The nanobody in this design run covers a patch formed by a helix, a neighbouring strand and nearby loops on its target, a MoaD/ThiS family protein from Halobacteroidaceae. All structures and binding outcomes here are computer predictions, not measurements.

Target sequence: MKVTVRLFATLKDFFPKNQKKVLVELEAGSTVNEVVEYFGIPQTTPLIIKVNGRSGSKSTVLKDGDRVGIFPPVGGG

Starting binder: EVQLVESGGGLVQAGGSLRLSCVASGIAIEYMNLAWYRQPPGNERDWVATISRKAKSYADSVKGRFTVSRDNAKNTLYLQMNSLEPEDTATYYCWDIRRRIWGQGTLVTVSS

Co-folded model of the target and the binder:
Amino acid sequence: MKVTVRLFATLKDFFPKNQKKVLVELEAGSTVNEVVEYFGIPQTTPLIIKVNGRSGSKSTVLKDGDRVGIFPPVGGG
Amino acid sequence: EVQLVESGGGLVQAGGSLRLSCVASGIAIEYMNLAWYRQPPGNERDWVATISRKAKSYADSVKGRFTVSRDNAKNTLYLQMNSLEPEDTATYYCWDIRRRIWGQGTLVTVSS
């Protein structure tokens, strides 16, 4: 299956500079956590996850054609 | 110690094909997240493709022409490059994403 991934803000350090988005080919049944690991984002990094514009988590199961956005937490004091 | 050594570069005519190899040592390639980058003459290194145990992806400029793969028994990462264009001329590097280790590079020249 294939999903489209964007990383935002400081997470762009884990993202190729010559791309605005990356189409990732994954095994069927993969979760957002496989995307996190694929880009080399440490498991201890706090993340906000959107799947197709809706809130998700590392455990959200992905489907072909999904759009995944990953953001650092907003420092809302 | 983890080391990466690229080979297979050379001179090829436009429209041709070439397969690059990256031999890893020090750790089994199956457990590495590895990428191919390329540096055109006078330019920065650009991402080409990434492969992990369960995933792979390609830069827009090479999709459909390049295929990344690995052979776990030979501890080797491959980049199959088809339909080569002069714009593909670059030094190609393999990169260990987690350990941030570069290979020495292999030069690919595509002539018109």

Numbering is sequential along each chain, without an antibody scheme. The target's helix presents Glu37 and Tyr38, its strand Val22, Val24 and Glu25, and its loops Pro16, Asn18, Gln19 and Glu27. The binder meets them mainly through CDR2 and the framework residues Trp47 and Asp60. Each round edits the best design so far, called the template, and is compared with it.

## Round 1: p.Asn33Met

The binder's Asn33, in CDR1, hydrogen-bonds to the backbone of the target's Glu37. If p.Asn33Met is introduced, the predicted verdict for binding is essentially no change. Methionine gives up that bond and rests against the target's Glu37 and Tyr38, plausibly an even trade of polar contact for packing. The template stays.

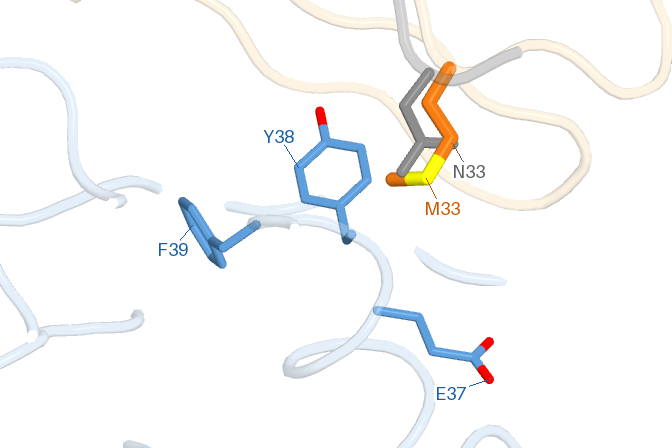
The p.Asn33Met edit beside target Glu37, Tyr38 and Phe39, with the old side chain gray, the new one orange and the target's residues blue. Throughout, dashed lines are the polar contacts of just the one model drawn; the text goes by what most predictions agree on, which may be fewer bonds.

## Round 2: p.Asn33Met + p.Ala59Tyr

The edit at Asn33 returns, paired with one at CDR2's Ala59, which grazes the target's Asn18 and Gln19. With both introduced, predicted affinity falls, and the pair is dropped.

Met33 packs as before, and Tyr59 lies against both loop residues. The binder's Lys54 gains a salt bridge to target Glu34, while target Gln19 loses packing with the binder's Trp47 and gains it with Asp60. Since Met33 alone is neutral, suspicion falls on the tyrosine, which may disturb the fit around Gln19.

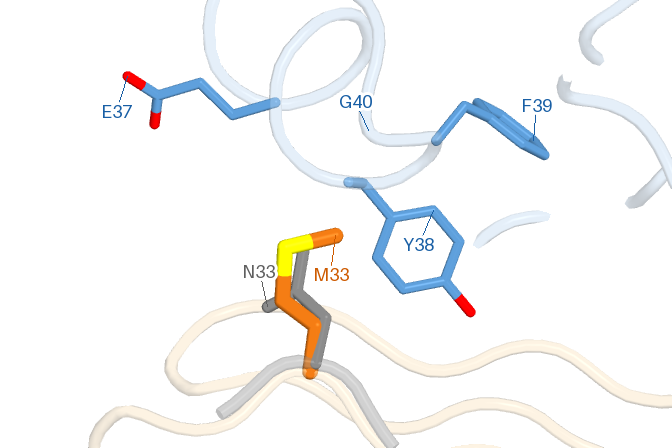
The p.Asn33Met edit with target Glu37, Tyr38, Phe39 and Gly40.

## Round 3: p.Ile97Leu

Ile97, in the binder's CDR3, brushes the target's Tyr38, Phe39 and Gly40. A note on p.Ile97Leu: predicted binding goes down. Leucine keeps only a faint contact with Tyr38. The two side chains are the same size, so branching farther from the backbone may suit this end of the helix less well. Ile97 stays.

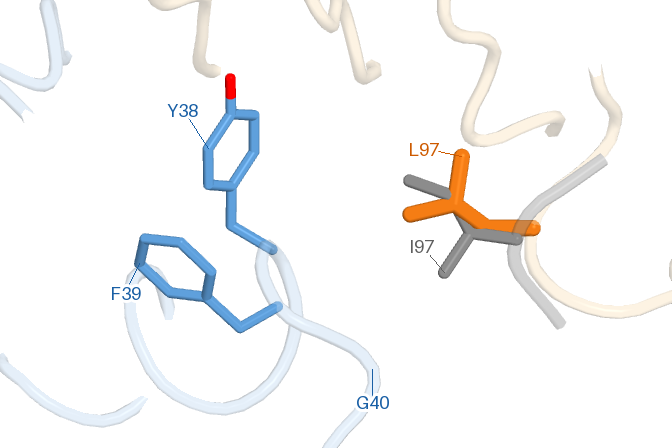
The p.Ile97Leu edit near target Tyr38, Phe39 and Gly40.

## Round 4: p.Lys56Leu

The binder's Lys56, in CDR2, lies against the target's Glu25, and their backbones share a hydrogen bond. Under the p.Lys56Leu variant, the modelled interaction is about the same. Leucine loses the packing but keeps the bond, suggesting that the main chain matters more here than the positive charge. The template is unchanged.

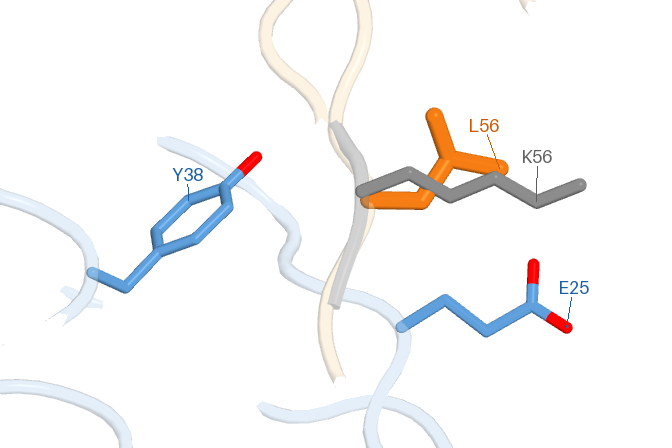
The p.Lys56Leu edit with target Glu25 and Tyr38.

## Round 5: p.Ala59Val

This edit changes only the binder's Ala59, with its light touch on target Asn18 and Gln19. The p.Ala59Val variant has far lower predicted affinity than the template and is discarded.

Valine just reaches Gln19, but the binder's Trp47 loses its backbone hydrogen bond with Asn18, and Asp60 loses both its hydrogen bonds to Gln19. As with tyrosine, extra bulk seems to unsettle the neighbours that hold this loop.

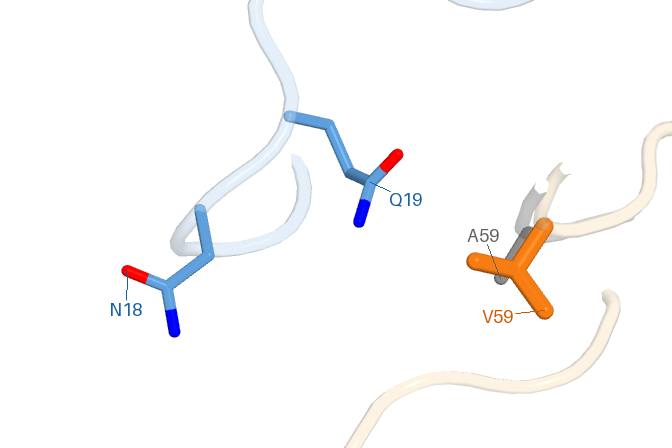
The p.Ala59Val edit beside target Asn18 and Gln19.

## Round 6: p.Ser57Gly

Ser57, in the binder's CDR2, nestles against the target's Val24 and Tyr38 and makes two hydrogen bonds to Tyr38, one through the backbone. Where p.Ser57Gly is made, predicted affinity climbs, giving a new template.

Glycine keeps only the backbone bond. Elsewhere in the binder, Lys54 gains packing on target Glu34 and Thr50 loses a backbone hydrogen bond to Tyr38. These contacts do not readily explain the gain, but glycine's small size and backbone freedom may let CDR2 settle more comfortably.

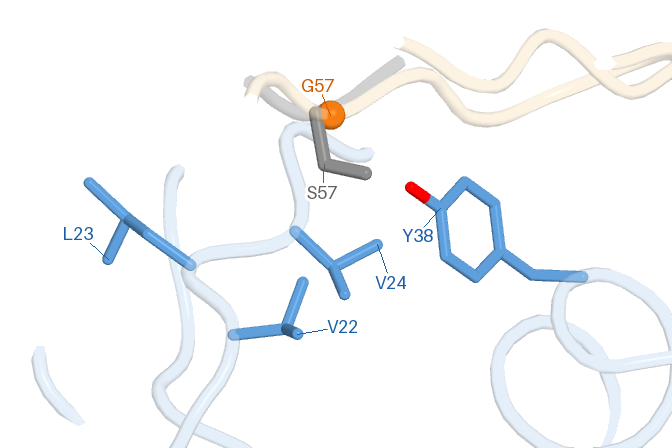
The p.Ser57Gly edit among target Val22, Leu23, Val24 and Tyr38.

## Round 7: p.Ala28Pro

The binder's Ala28, in CDR1, has no consistent contact with the target. If p.Ala28Pro is introduced, the predicted verdict is little change. Proline stays clear of the target too, and any stiffening of the loop apparently matters little here. The edit is not kept.

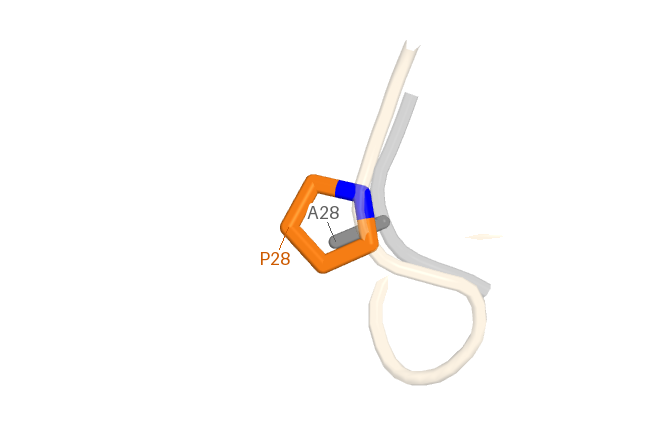
The p.Ala28Pro edit, with no target residue close enough to draw.

## Round 8: p.Gly57Ile

The template's Gly57 makes a backbone hydrogen bond to the target's Tyr38. With p.Gly57Ile introduced, predicted affinity falls steeply. The variant has no reliable modelled placement on the target, so its contacts cannot be read. A branched side chain probably cannot fit between the target's strand and helix. Glycine stays.

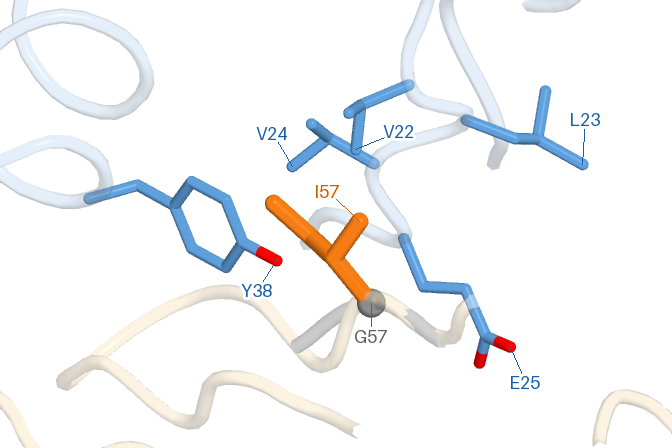
The p.Gly57Ile variant laid onto the earlier design's pose, with target Val22, Leu23, Val24, Glu25 and Tyr38.

## Round 9: p.Gly57Ala

Alanine adds a single methyl group to the binder's Gly57, the backbone partner of target Tyr38. A note on p.Gly57Ala: predicted binding goes down sharply, and the edit is rejected.

Ala57 presses on the target's Val24 but loses the bond to Tyr38, and the binder's Lys54 comes away from target Glu34. Size cannot be the whole story, since the larger serine kept that bond. Perhaps serine's hydroxyl partly pays for the crowding, which a methyl cannot do.

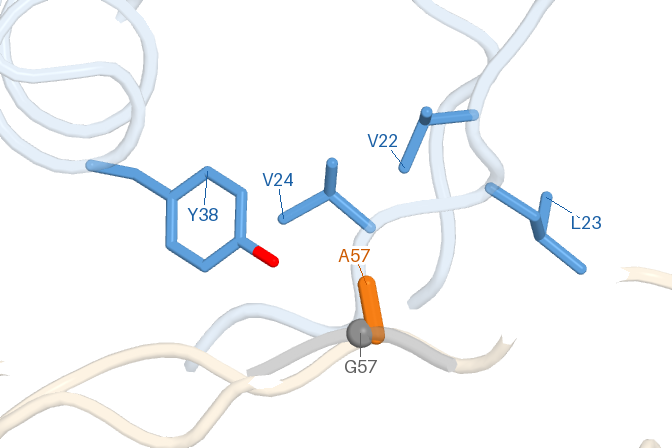
The p.Gly57Ala edit among target Val22, Leu23, Val24 and Tyr38.

## Round 10: p.Ala55Val + p.Gly57Tyr

Both of these CDR2 residues meet the target's Tyr38, Ala55 by packing and Gly57 through its backbone bond. Under the double variant, the predicted interaction is strongly disfavoured, and no trustworthy bound arrangement emerges. Crowding at position 57 would fit the earlier rounds, but the valine's share cannot be separated out. Neither edit is kept.

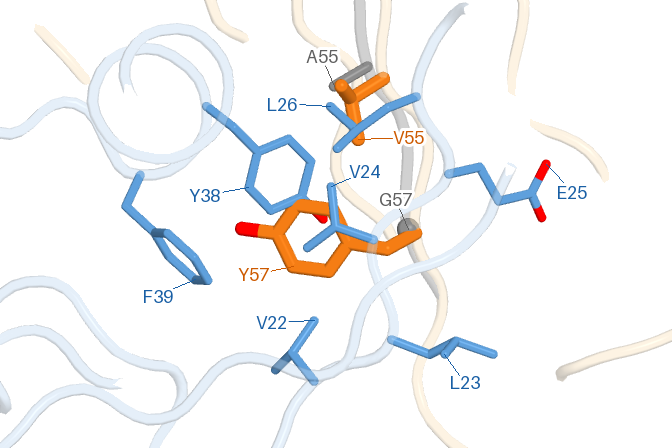
The p.Ala55Val + p.Gly57Tyr variant laid onto the earlier design's pose, with target Val22 to Leu26, Tyr38 and Phe39.

## Round 11: p.Asn33Val

The binder's Asn33 still holds its hydrogen bond to the backbone of target Glu37. The p.Asn33Val variant has higher predicted affinity than the template and replaces it.

Valine trades that bond for packing against the target's Tyr38, and the binder's Thr50 regains its backbone hydrogen bond to the same tyrosine. A compact nonpolar group may suit the ring better than long, flexible methionine, although methionine was tested on a template that still had Ser57.

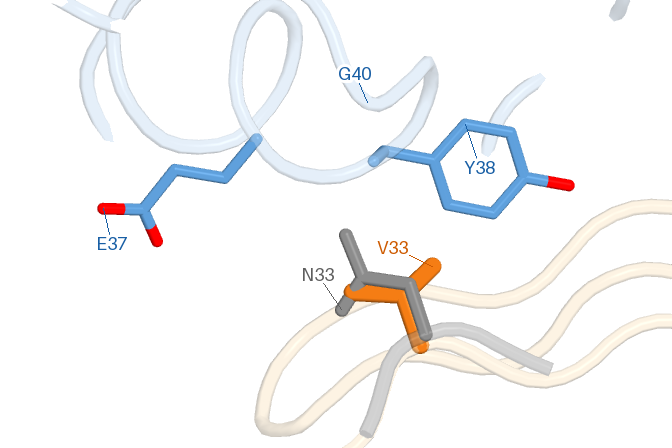
The p.Asn33Val edit with target Glu37, Tyr38 and Gly40.

## Round 12: p.Tyr58Ser + p.Ile97Val

The binder's Tyr58, in CDR2, skims the target's Gln19 and Leu23, while Ile97 brushes Tyr38, Phe39 and Gly40. Where these two edits are made, predicted affinity climbs, and both enter the template.

Ser58 keeps only a light touch on Leu23. Val97 retains all three faint contacts and, unlike leucine, branches next to the backbone as isoleucine does. Trimming bulk may ease the fit, but the contacts offer no clear explanation, and neither edit can be credited alone.

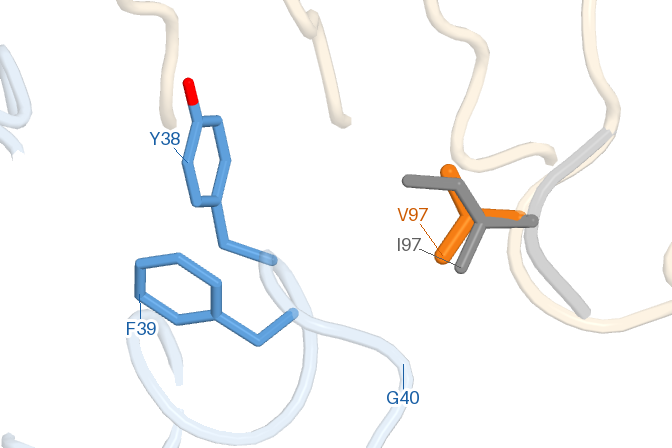
The p.Ile97Val edit near target Tyr38, Phe39 and Gly40.

## Round 13: p.Gly57Tyr + p.Arg98Gly

The binder's Gly57 bonds through the backbone to target Tyr38, whereas Arg98, in CDR3, has no lasting target contact. If this pair is introduced, the predicted verdict is severe impairment, with no dependable docked structure. Tyr57 is the likelier cause, being common to this pair and that of round 10, though glycine could also loosen CDR3. The template stands.

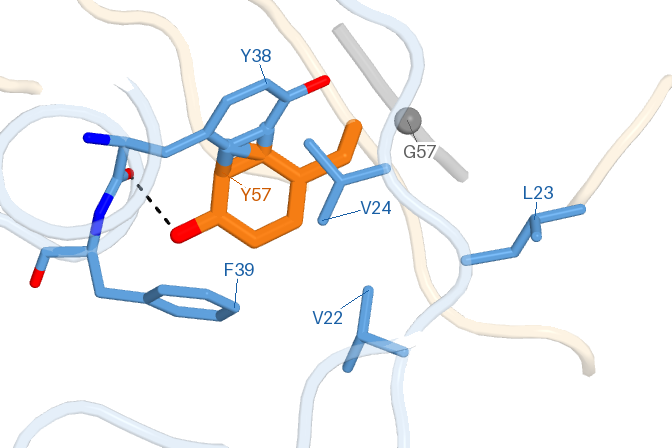
The p.Gly57Tyr edit with target Val22, Leu23, Val24, Tyr38 and Phe39.

## Round 14: p.Lys54Arg + p.Arg100Lys

In this template, CDR2's Lys54 lies against the target's Glu27 and Glu34 and shares a backbone-to-backbone hydrogen bond with Glu27. Arg100, in CDR3, grazes target Phe14. With both edits introduced, predicted affinity holds steady.

Arg54 keeps the lysine's contacts and adds a salt bridge to Glu34, while Lys100 has no consistent target contact. The bridge may be worth little in competition with water, or the edits may offset each other. Neither is carried forward.

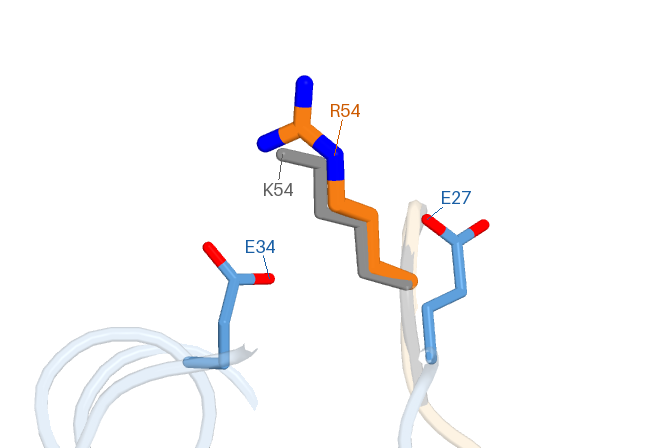
The p.Lys54Arg edit beside target Glu27 and Glu34.

## Round 15: p.Lys54Gln

Glutamine removes the charge from the binder's Lys54, which sits against target Glu27 and Glu34. A note on p.Lys54Gln: predicted binding stays put. Gln54 preserves both packing contacts and the backbone bond to Glu27, so a long polar side chain appears sufficient, charged or not. The template keeps its lysine.

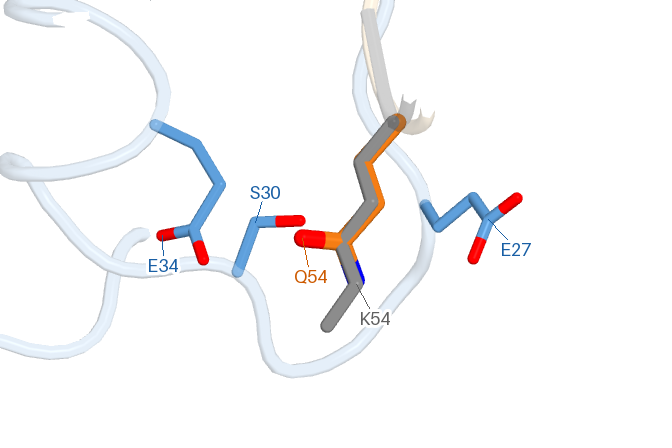
The p.Lys54Gln edit with target Glu27, Ser30 and Glu34.

## Round 16: p.Lys56Arg

The binder's Lys56 packs against target Glu25 and pairs with its backbone. Under the p.Lys56Arg variant, the modelled interaction is largely unaffected. Arginine keeps the backbone bond and forms a salt bridge with Glu25, while the binder's Ala55 gains contact with target Leu26. Lysine, leucine and arginine all fare alike, again pointing to the main chain as what counts. The edit is not adopted.

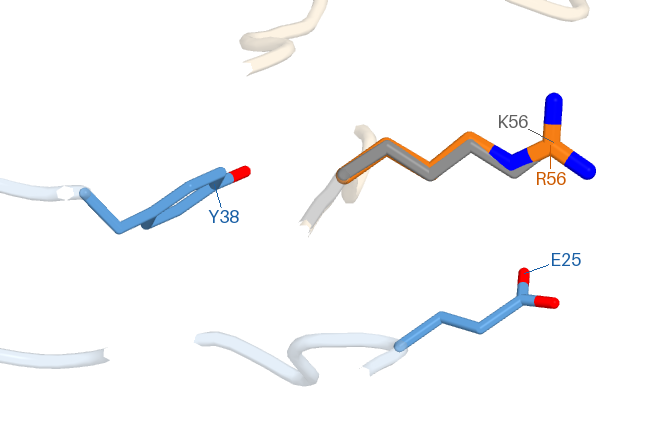
The p.Lys56Arg edit with target Glu25 and Tyr38.

## Round 17: p.Thr50Ile + p.Gly57Asn

The binder's Thr50 and Gly57, both in CDR2, each make a backbone hydrogen bond to target Tyr38, and Thr50 also packs against it. The double variant has far lower predicted affinity than the template, and no convincing placement on the target. Both edits add bulk beside Tyr38, so either or both could be responsible. The pair is dropped.

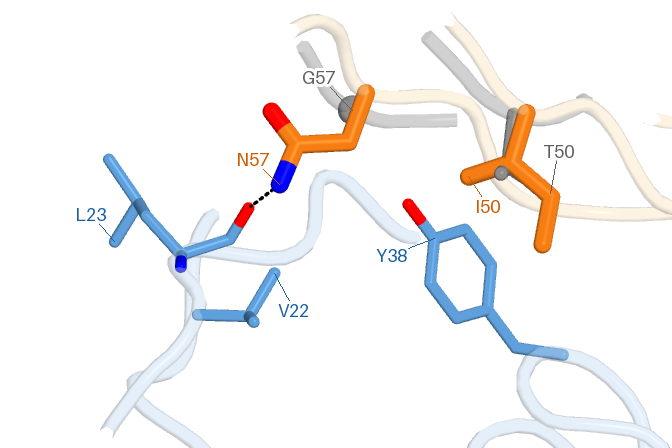
The p.Thr50Ile + p.Gly57Asn edits with target Val22, Leu23 and Tyr38.

## What this target wants

The best design is the template from round 12, carrying p.Asn33Val + p.Ser57Gly + p.Tyr58Ser + p.Ile97Val. Its predicted binding is far better than the starting design's, and its interface is modelled with confidence.

Final binder: EVQLVESGGGLVQAGGSLRLSCVASGIAIEYMVLAWYRQPPGNERDWVATISRKAKGSADSVKGRFTVSRDNAKNTLYLQMNSLEPEDTATYYCWDVRRRIWGQGTLVTVSS

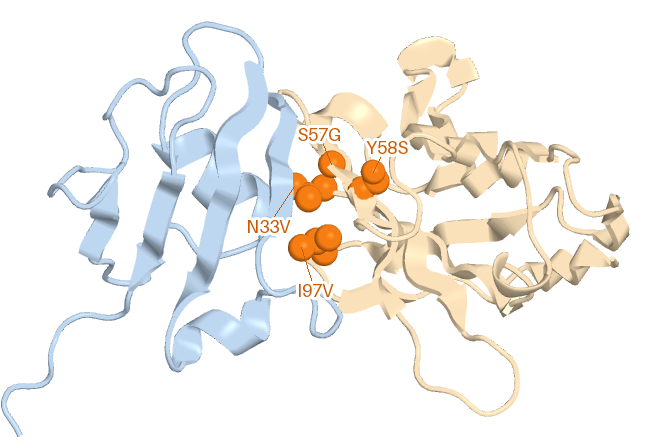
The whole final complex, with the target pale blue, the binder pale orange and the side chains that differ from the start as orange spheres.

The predictions favour a close fit of compact residues around the target's Tyr38: the binder's Val33, Thr50 and Ala55 pack against it, and Thr50 and Gly57 hydrogen-bond to it. Glycine is clearly preferred at 57. Serine is workable, but alanine, isoleucine and the pairs containing tyrosine or asparagine all fare much worse.

Along the target's strand and the loop beyond it, binder positions 56 and 54 pair backbone to backbone with Glu25 and Glu27. Their side chains can vary, and added salt bridges bring no clear predicted gain.

The binder's Trp47, never edited, lays its large ring against target Pro16, Gln19 and Val22 and hydrogen-bonds with Asn18, while the polar Asp60, also unedited, holds Gln19. Nearby, the predictions favour keeping alanine at 59 and avoiding more bulk. They also favour serine at 58 with valine at 97, as a pair, and disfavour leucine at 97. Overall, they reward small side chains in the tight spots and intact backbone hydrogen bonds more than extra contacts or charge.